Design review of a minibinder against a Flavobacteriaceae response regulator

The site on this target, a response regulator from Flavobacteriaceae, posed a problem of mixed chemistry. Leucine, isoleucine and proline side chains lay among glutamates, lysines and neutral polar groups, so a binder had to cover nonpolar surface while accommodating groups that are costly to remove from water.

Target sequence: MTTILLIEDHIGILENTAELLELEGYRVIKAKNGKEGLKELASFIPDLIICDLLMPEMDGLTLLAMLGKHPDYKKIPFIFFSAKAEKMDIKKGLDLGADDYLVKPLELEDLLASIKKCLRRKKLS

Starting minibinder, 87 residues: SGKKTKKEKKKENEESTQAYQEIELKLYRLIKKGPEYDEQIGKEAKEVLKEIRDYFKKHGPYPSKKIVEEFKKKLDKILEKYNKLKQ

Co-folded model of the target and the binder:
């Protein structure tokens, strides 16, 4: 069973996104911020990470940079799912190593397509 | 000022995202479970999802509250039919 770590500080979006993914057959581990995400990673390595860009305390760019320095975490596919759509923010995320950058609001089918694409690329590399 | 701050715009986008996800969740459940009662329920739910996708393609991902309510009304009609069949 494919396990996704979902990191999102908006509780309503966190719960709704997790339920949508669970309906599609994914196991979802929820975290409300980057520090909670890191705690979950210490206990379990997911198949994919979905992370908001703008979060209090530790934002998504900082988290991605930290994961990139760790041999166990740097290979995990990483998707930004963010309300921030400026070209410079998208470029920053992708340049730092994110596998995709998705802009809220987004219909579920596009989220699922990105997840499948990122998981397929990991399998082929 | 009459301009919205980045914080206010982020909040509006998150509210829109949550409202849309609630509609999507119910439509996906109808697609999976509705045909057990009437295949037309699943077809109608797919049609509403297609309308939502077409709207995003044409107008972008930030629908107004009015548009979200229009989609919610279409969902509610399907839910009414589905709930009658479940009784």
């Amino acid at each position: 069973m494919t396990t996704i770590l979902l990191i999102e500080d908006h509780i309503g979006i966190l719960e709704n996104t997790a339920e949508l993914l669970e309906l599609e057959g994914y196991r979802v581990i929820k975290a409300k911020n980057g520090k909670e995400g890191l705690k979950e990673l210490a206990s379990f390595i997911p198949d994919l990470i979905i992370c908001d860009l703008l979060m209090p305390e530790m934002d998504g760019l900082t988290l991605l940079a930290m994961l990139g320095k760790h041999p166990d975490y740097k290979k995990i596919p990483f998707i930004f799912f963010s309300a921030k759509a400026e070209k410079m923010d998208i470029k920053k995320g992708l340049d730092l190593g994110a596998d995709d950058y998705l802009v809220k609001p987004l219909e579920l089918e596009d989220l699922l397509a990105s997840i499948k694409k990122c998981l397929r690329r990991k399998k082929l590399s | 000022s009459g301009k919205k701050t980045k914080k206010e715009k982020k909040k509006e986008n998150e509210e829109s995202t949550q409202a849309y996800q609630e509609i999507e969740l119910k439509l996906y459940r109808l697609i999976k479970k509705g045909p057990e009662y009437d295949e037309q329920i699943g077809k109608e739910a797919k049609e509403v999802l297609k309308e939502i996708r077409d709207y995003f393609k044409k107008h972008g991902p930030y629908p107004s509250k009015k548009i979200v309510e229009e989609f919610k009304k279409k969902l509610d009609k399907i839910l009414e039919k589905y709930n009658k069949l479940k009784q």

All structures and effects on binding were computed rather than measured, and are best read as plausible estimates. Each variant was compared with the reference, meaning the best design up to that point, which at first was the starting design. Swaps always name binder residues.

T17V/E22R/R53E was predicted to compromise affinity. In the binder's first helix, T17 had rested against target I13 and K104, and E22 had only grazed target N16. In its second helix, R53 had formed salt bridges with target E107 and E109. The variant could not be placed reliably on the target, so its new contacts were unknown. A glutamate facing those acidic residues may have been repelled, but the loss could not be assigned to any single swap.

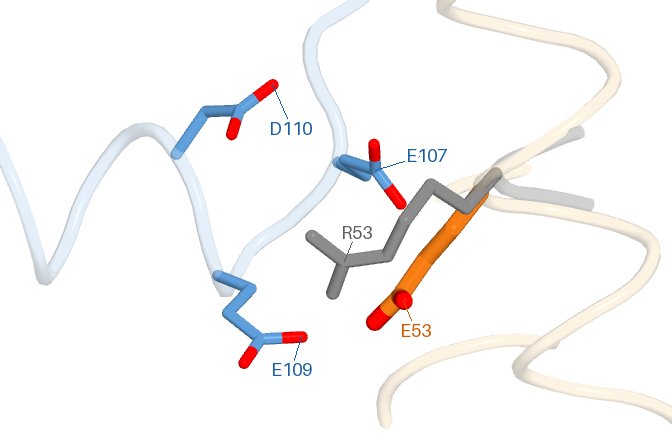
R53E laid onto the reference pose near target E107, E109 and D110, with the old side chain gray, the new one orange and target residues blue. Only one of the repeated predictions is pictured each time, with dashes for its possible hydrogen bonds; the text counts only contacts that most of the models share.

Bearing Q21N, the binder was predicted to bind less strongly. Binder Q21, in the first helix, had lain against target N16 and hydrogen-bonded to target T17. Asparagine keeps the amide but is shorter by a methylene, so it may have fallen short of that partner. No dependable pose was available to check this reading.

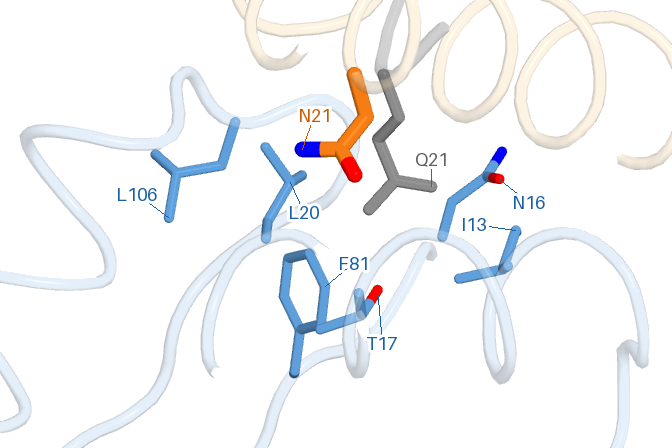
Q21N laid onto the reference pose, with target I13, N16, T17, L20, F81 and L106.

Grafting K32W onto the reference loosened its modelled grip. Binder K32, late in the first helix, had made only glancing contact with target L23 and E24. The variant's placement was uncertain, but a bulky, uncharged indole plausibly suited the neighbourhood of a glutamate less well than a flexible lysine did.

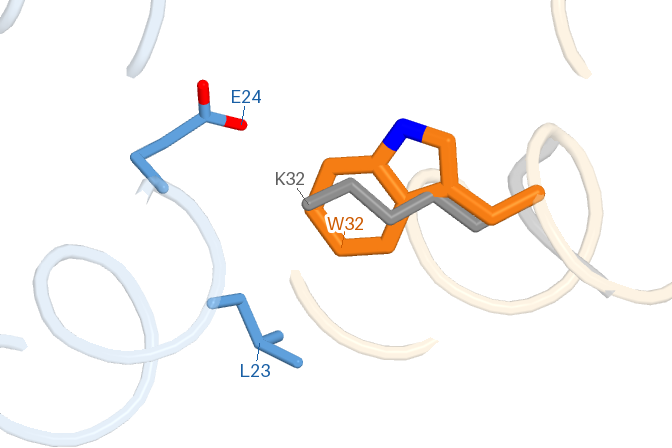
K32W superimposed on the reference pose beside target L23 and E24.

With L25F, the binder was expected to bind worse. Binder L25 had nestled against N16, E19 and L20 on a target helix, and the variant found no convincing pose. Phenylalanine is also nonpolar, so the likely difficulty was the size and shape of its rigid ring.

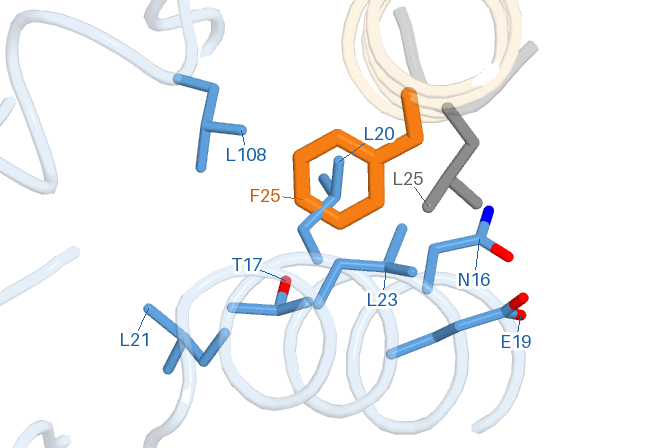
L25F laid onto the reference pose among target N16, T17, E19, L20 and their neighbours.

Predicted binding after Y20G/Q21L/L25M was reduced, and the starting design remained the reference. Binder Y20 had brushed target P105, while Q21 and L25 had met the target helix around N16. Glycine tends to destabilize a helix, leucine cannot make the side-chain hydrogen bond to target T17, and methionine is more flexible than leucine. Any of these could have mattered, and the modelled complex was too uncertain to separate them.

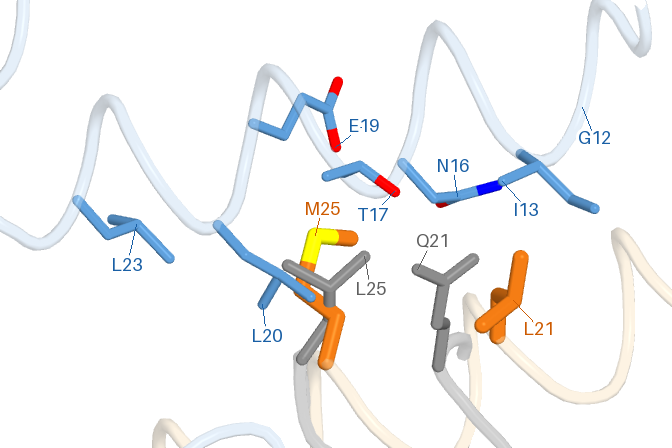
L25M and Q21L with target G12, I13, N16, T17, E19, L20 and L23.

For T17E, computed affinity was essentially unaltered, and the swap was not kept. The glutamate retained the threonine's contacts with target I13 and K104 and added a salt bridge to K104. The attraction may have done little more than repay the cost of partly dehydrating the charges.

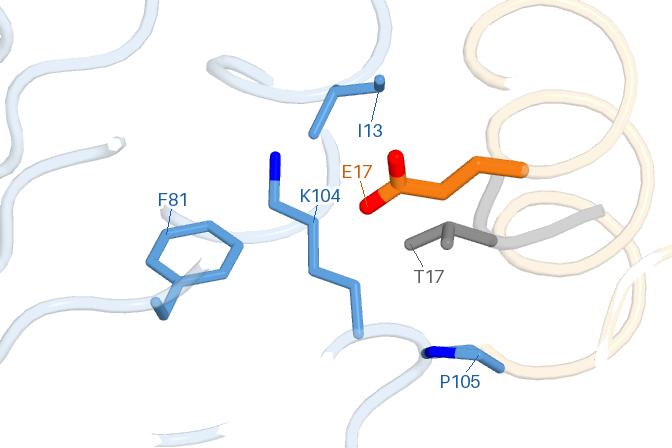
T17E beside target I13, F81, K104 and P105.

Carrying R29L, the binder was predicted to bind far more strongly, and this variant became the reference. Binder R29, in the first helix, had formed a salt bridge with target E19. Leucine gave that up and lay against target N16, E19 and L20, and the whole pose shifted. Binder T17 gained contact with target A83 and binder Q18 with target I13, while binder K10 came near the like charge of target K84. A compact nonpolar side chain probably let the binder seat itself better along the target helix, so the benefit may have been spread across the interface.

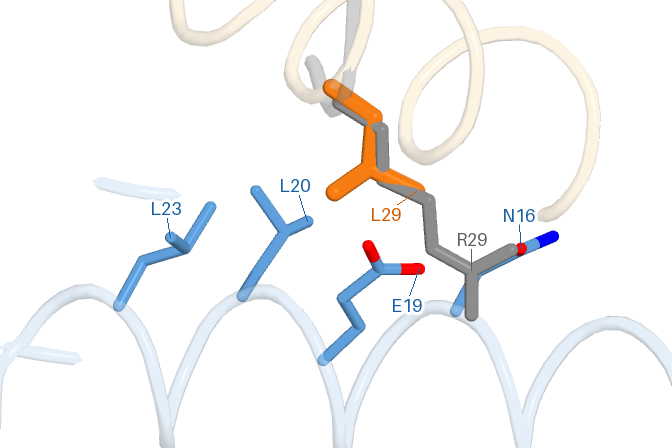
R29L, with the old binder laid onto the new pose, near target N16, E19, L20 and L23.

Adding T17A to the new reference left its modelled grip about the same. In the shifted pose, binder T17 had touched target A83, K104 and P105, whereas alanine reached only K104. The threonine's extra contacts apparently counted for little, or alanine's preference for helices offset their loss. The reference stayed as it was.

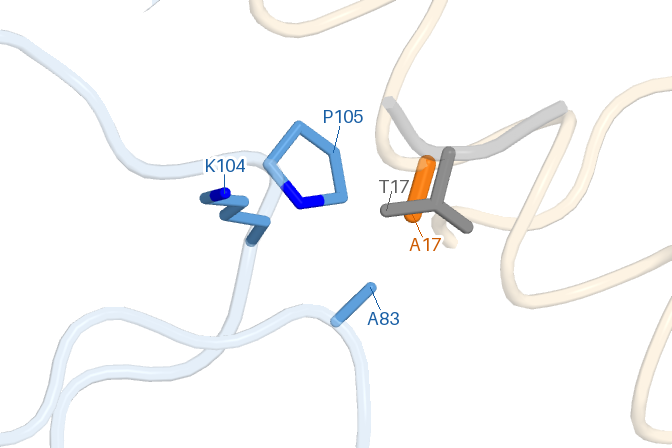
T17A with target A83, K104 and P105.

With K10E, the binder was expected to bind about equally well, and the reference again stood. Binder K10, early in the first helix, had rested on target E86 while sitting close to positive target K84. Glutamate instead sat close to negative E86. Because this target loop carried both charges, the reversal seemed to exchange one repulsion for another.

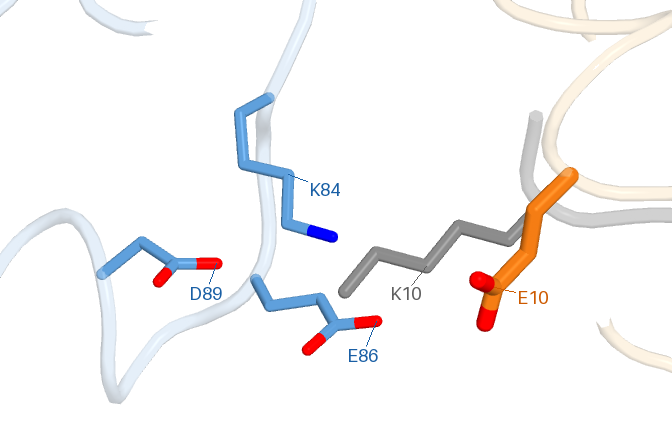
K10E near target K84, E86 and D89.

After K33T, predicted binding fell, and the swap was dropped. Binder K33 had formed a salt bridge with target E19 and leaned on target L23. Threonine lost the bridge and scarcely reached L23. Lysine probably suited this spot because its long chain could cover the leucine while delivering a charge to the glutamate.

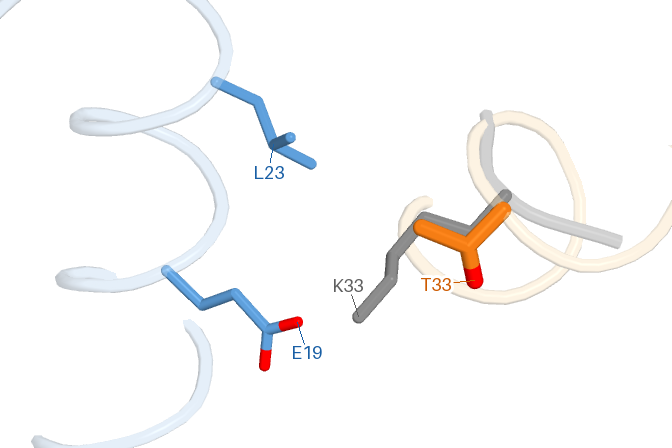
K33T beside target E19 and L23.

Computed affinity for K10E/T17A/E24I was improved, and all three swaps entered the reference. Binder E10 lay against target E86 despite their like charges, and A17 kept only the contact with target K104. Binder E24 had skimmed target L106, and I24 lightly touched P105 as well. Elsewhere, binder E14 gained a salt bridge with target K84, binder Y28 gained a hydrogen bond to target E107 while losing that to the L108 backbone, and binder R53 lost its bridge to target E109. K10E and T17A had each been neutral alone, which suggested either E24I, perhaps by removing an acid near an acidic stretch of the target, or an effect of the combination. E24I was never tried alone.

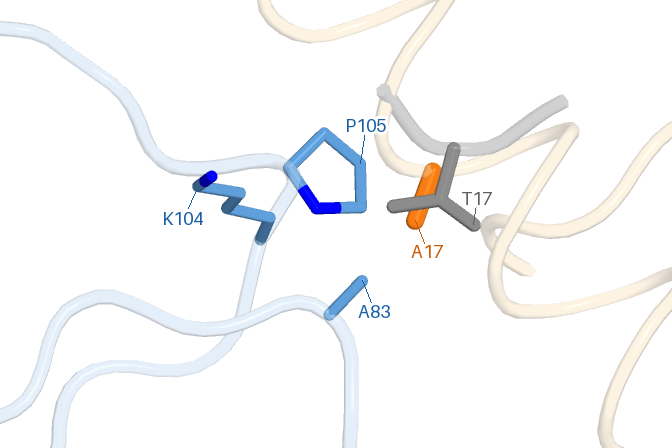
The T17A swap of the combined variant, with target A83, K104 and P105.

Bearing G2S, the binder was predicted to bind with much the same strength, and the swap was left out. Neither residue made steady contact with the target from the very start of the first helix, which fitted the lack of an effect.

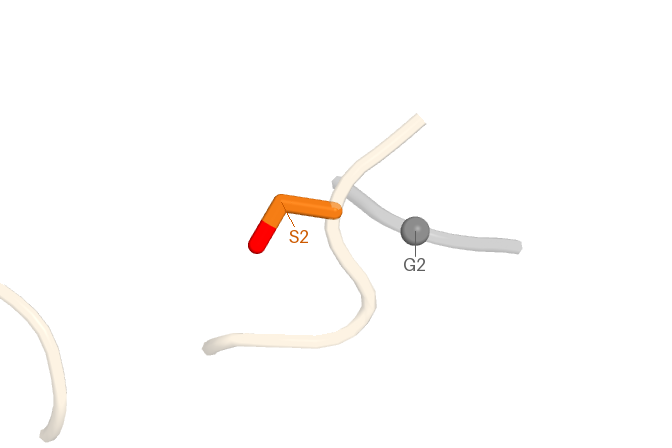
G2S, with no target residue close enough to be drawn.

Introducing Y28F left the modelled grip essentially unchanged. Binder Y28 had lain against target L20 and L108 and hydrogen-bonded to E107 and E109. Phenylalanine touched the same residues without those bonds, and binder Q21 gained contact with target L106. The ring therefore seemed to matter more than its hydroxyl. Tyrosine stayed in the reference.

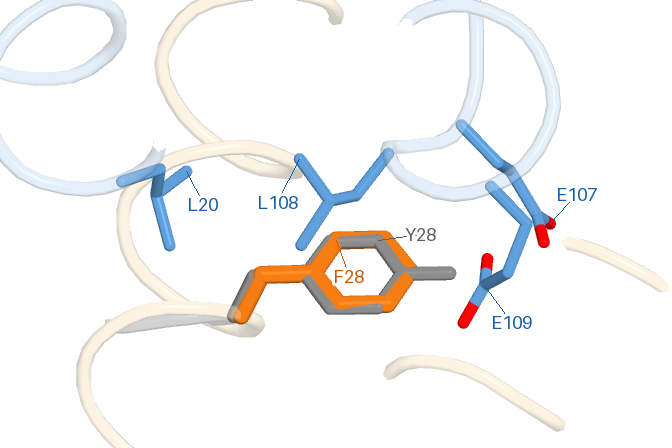
Y28F among target L20, E107, L108 and E109.

With Y20M, the binder was expected to bind better, and the swap was carried forward. Both tyrosine and methionine rested on target P105, in a loop, and the neighbouring binder Q21 gained contact with target L106. A slimmer, flexible side chain may have fitted the proline more comfortably. The contacts did not fully explain the gain, since the same Q21 contact had appeared with Y28F to no benefit.

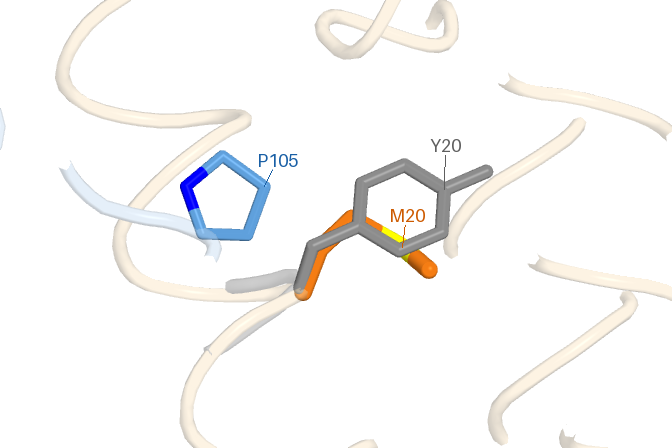
Y20M beside target P105.

Predicted binding after Q21M was about unchanged, so glutamine stayed. Binder Q21 now sat among target I13, F81, K104, P105 and L106 and hydrogen-bonded to the L106 backbone. Methionine kept those neighbours without the bond, and binder A17 picked up target A83. Nonpolar packing plausibly made up for the lost bond. Set beside Q21N, this suggested that reach mattered more than the amide, although that swap had been tried in the earlier pose.

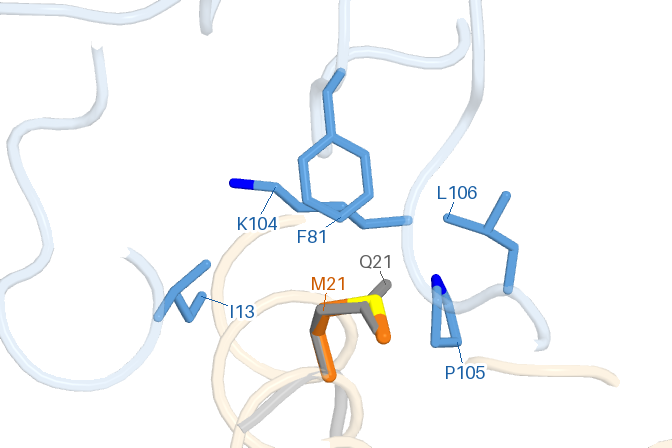
Q21M among target I13, F81, K104, P105 and L106.

E22H/K26D/R53N left computed affinity roughly unaltered and was not adopted. Binder H22 kept the glutamate's contacts with target H10 and G12 and added I13. Binder D26 hydrogen-bonded to target N16, which the lysine had simply touched, and binder N53 replaced the salt bridge to target E107 with a hydrogen bond. Binder A17 gained target A83, while binder Q21 lost its packing against target L106. These positions may have been tolerant of polar replacements, or gains and losses may have cancelled.

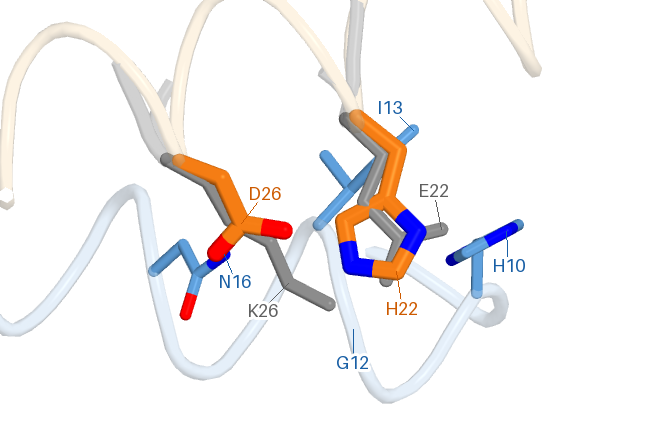
E22H and K26D with target H10, G12, I13 and N16.

Carrying E14D/Q18N/L49K, the binder was predicted to bind about as strongly as the reference, which was retained. Binder D14 preserved the salt bridge to target K84 and the contact with A83. Binder N18 preserved the hydrogen bond to target K104, though its packing moved from I13, A83 and K104 to H10 and I13. In the second helix, binder K49 formed a salt bridge with target E107, which leucine had hardly reached. Binder Y28 regained its bond to the target L108 backbone, but binder E10, Q21 and R53 lost packing against target E86, L106 and E107, respectively. The added polar contacts may have been balanced by looser packing.

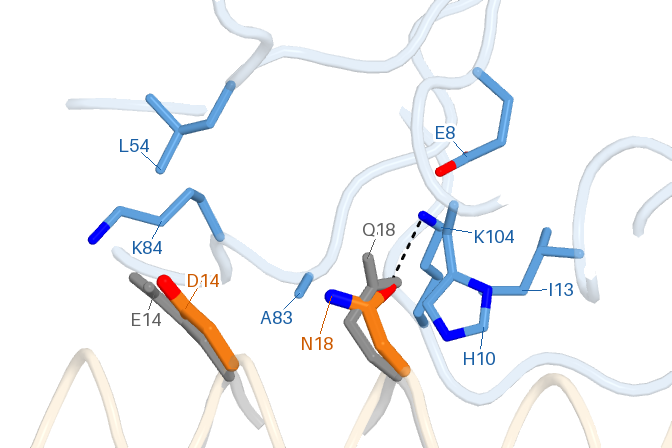
Q18N and E14D near target H10, I13, A83, K84, K104 and their neighbours.

Grafting L29Y onto the reference left its modelled grip about the same, and leucine was kept. Binder L29 had covered target N16, E19 and L20. Tyrosine lay against E19 and L23 instead, and binder K33 lost its salt bridge with target E19. Position 29 thus appeared to accept a larger uncharged side chain, whose packing perhaps compensated for the lost bridge. The result also hinted that the cost of K33T had involved more than that bridge.

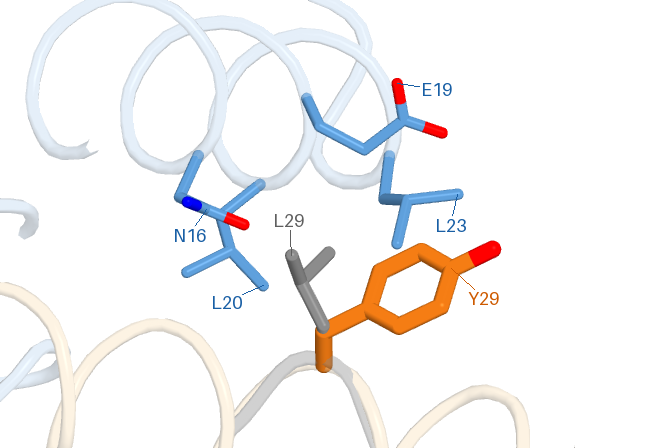
L29Y with target N16, E19, L20 and L23.

The best design overall carried K10E/T17A/Y20M/E24I/R29L. It was predicted to bind far better than the starting design, and its interface was modelled with confidence.

Final sequence: SGKKTKKEKEKENEESAQAMQEIILKLYLLIKKGPEYDEQIGKEAKEVLKEIRDYFKKHGPYPSKKIVEEFKKKLDKILEKYNKLKQ

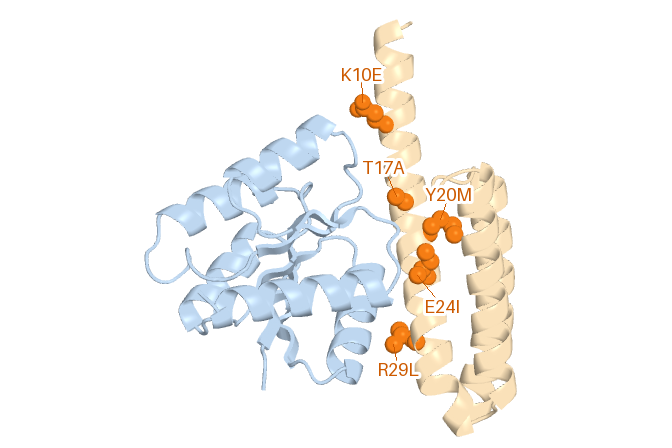
The whole final complex, with the target pale blue, the binder pale orange and the side chains that differ from the start as orange spheres.

Taken together, the predictions favored a binder whose first helix laid uncharged side chains of suitable size against the target helix from I13 to L20 and the stretch from P105 to L108. The clearest preference was at binder position 29, where leucine far outperformed arginine and tyrosine matched leucine. They also favored leucine over phenylalanine at 25 and methionine over tyrosine at 20, and accepted glutamine or methionine at 21 and tyrosine or phenylalanine at 28. Around this core, the best model paired binder K32, K33 and R53 with target E24, E19 and E107, and binder E14 and Q18 with target K84 and K104, respectively. Binder positions 2, 10 and 17 were indifferent to the single swaps tried, and added salt bridges brought no evident predicted gain. The predictions argued against shortening binder residue 21 to asparagine or 33 to threonine, and against bulky rings at 25 or 32. More tentatively, since they appeared only in combinations, glycine at 20 and an acid at 53 were also choices to avoid.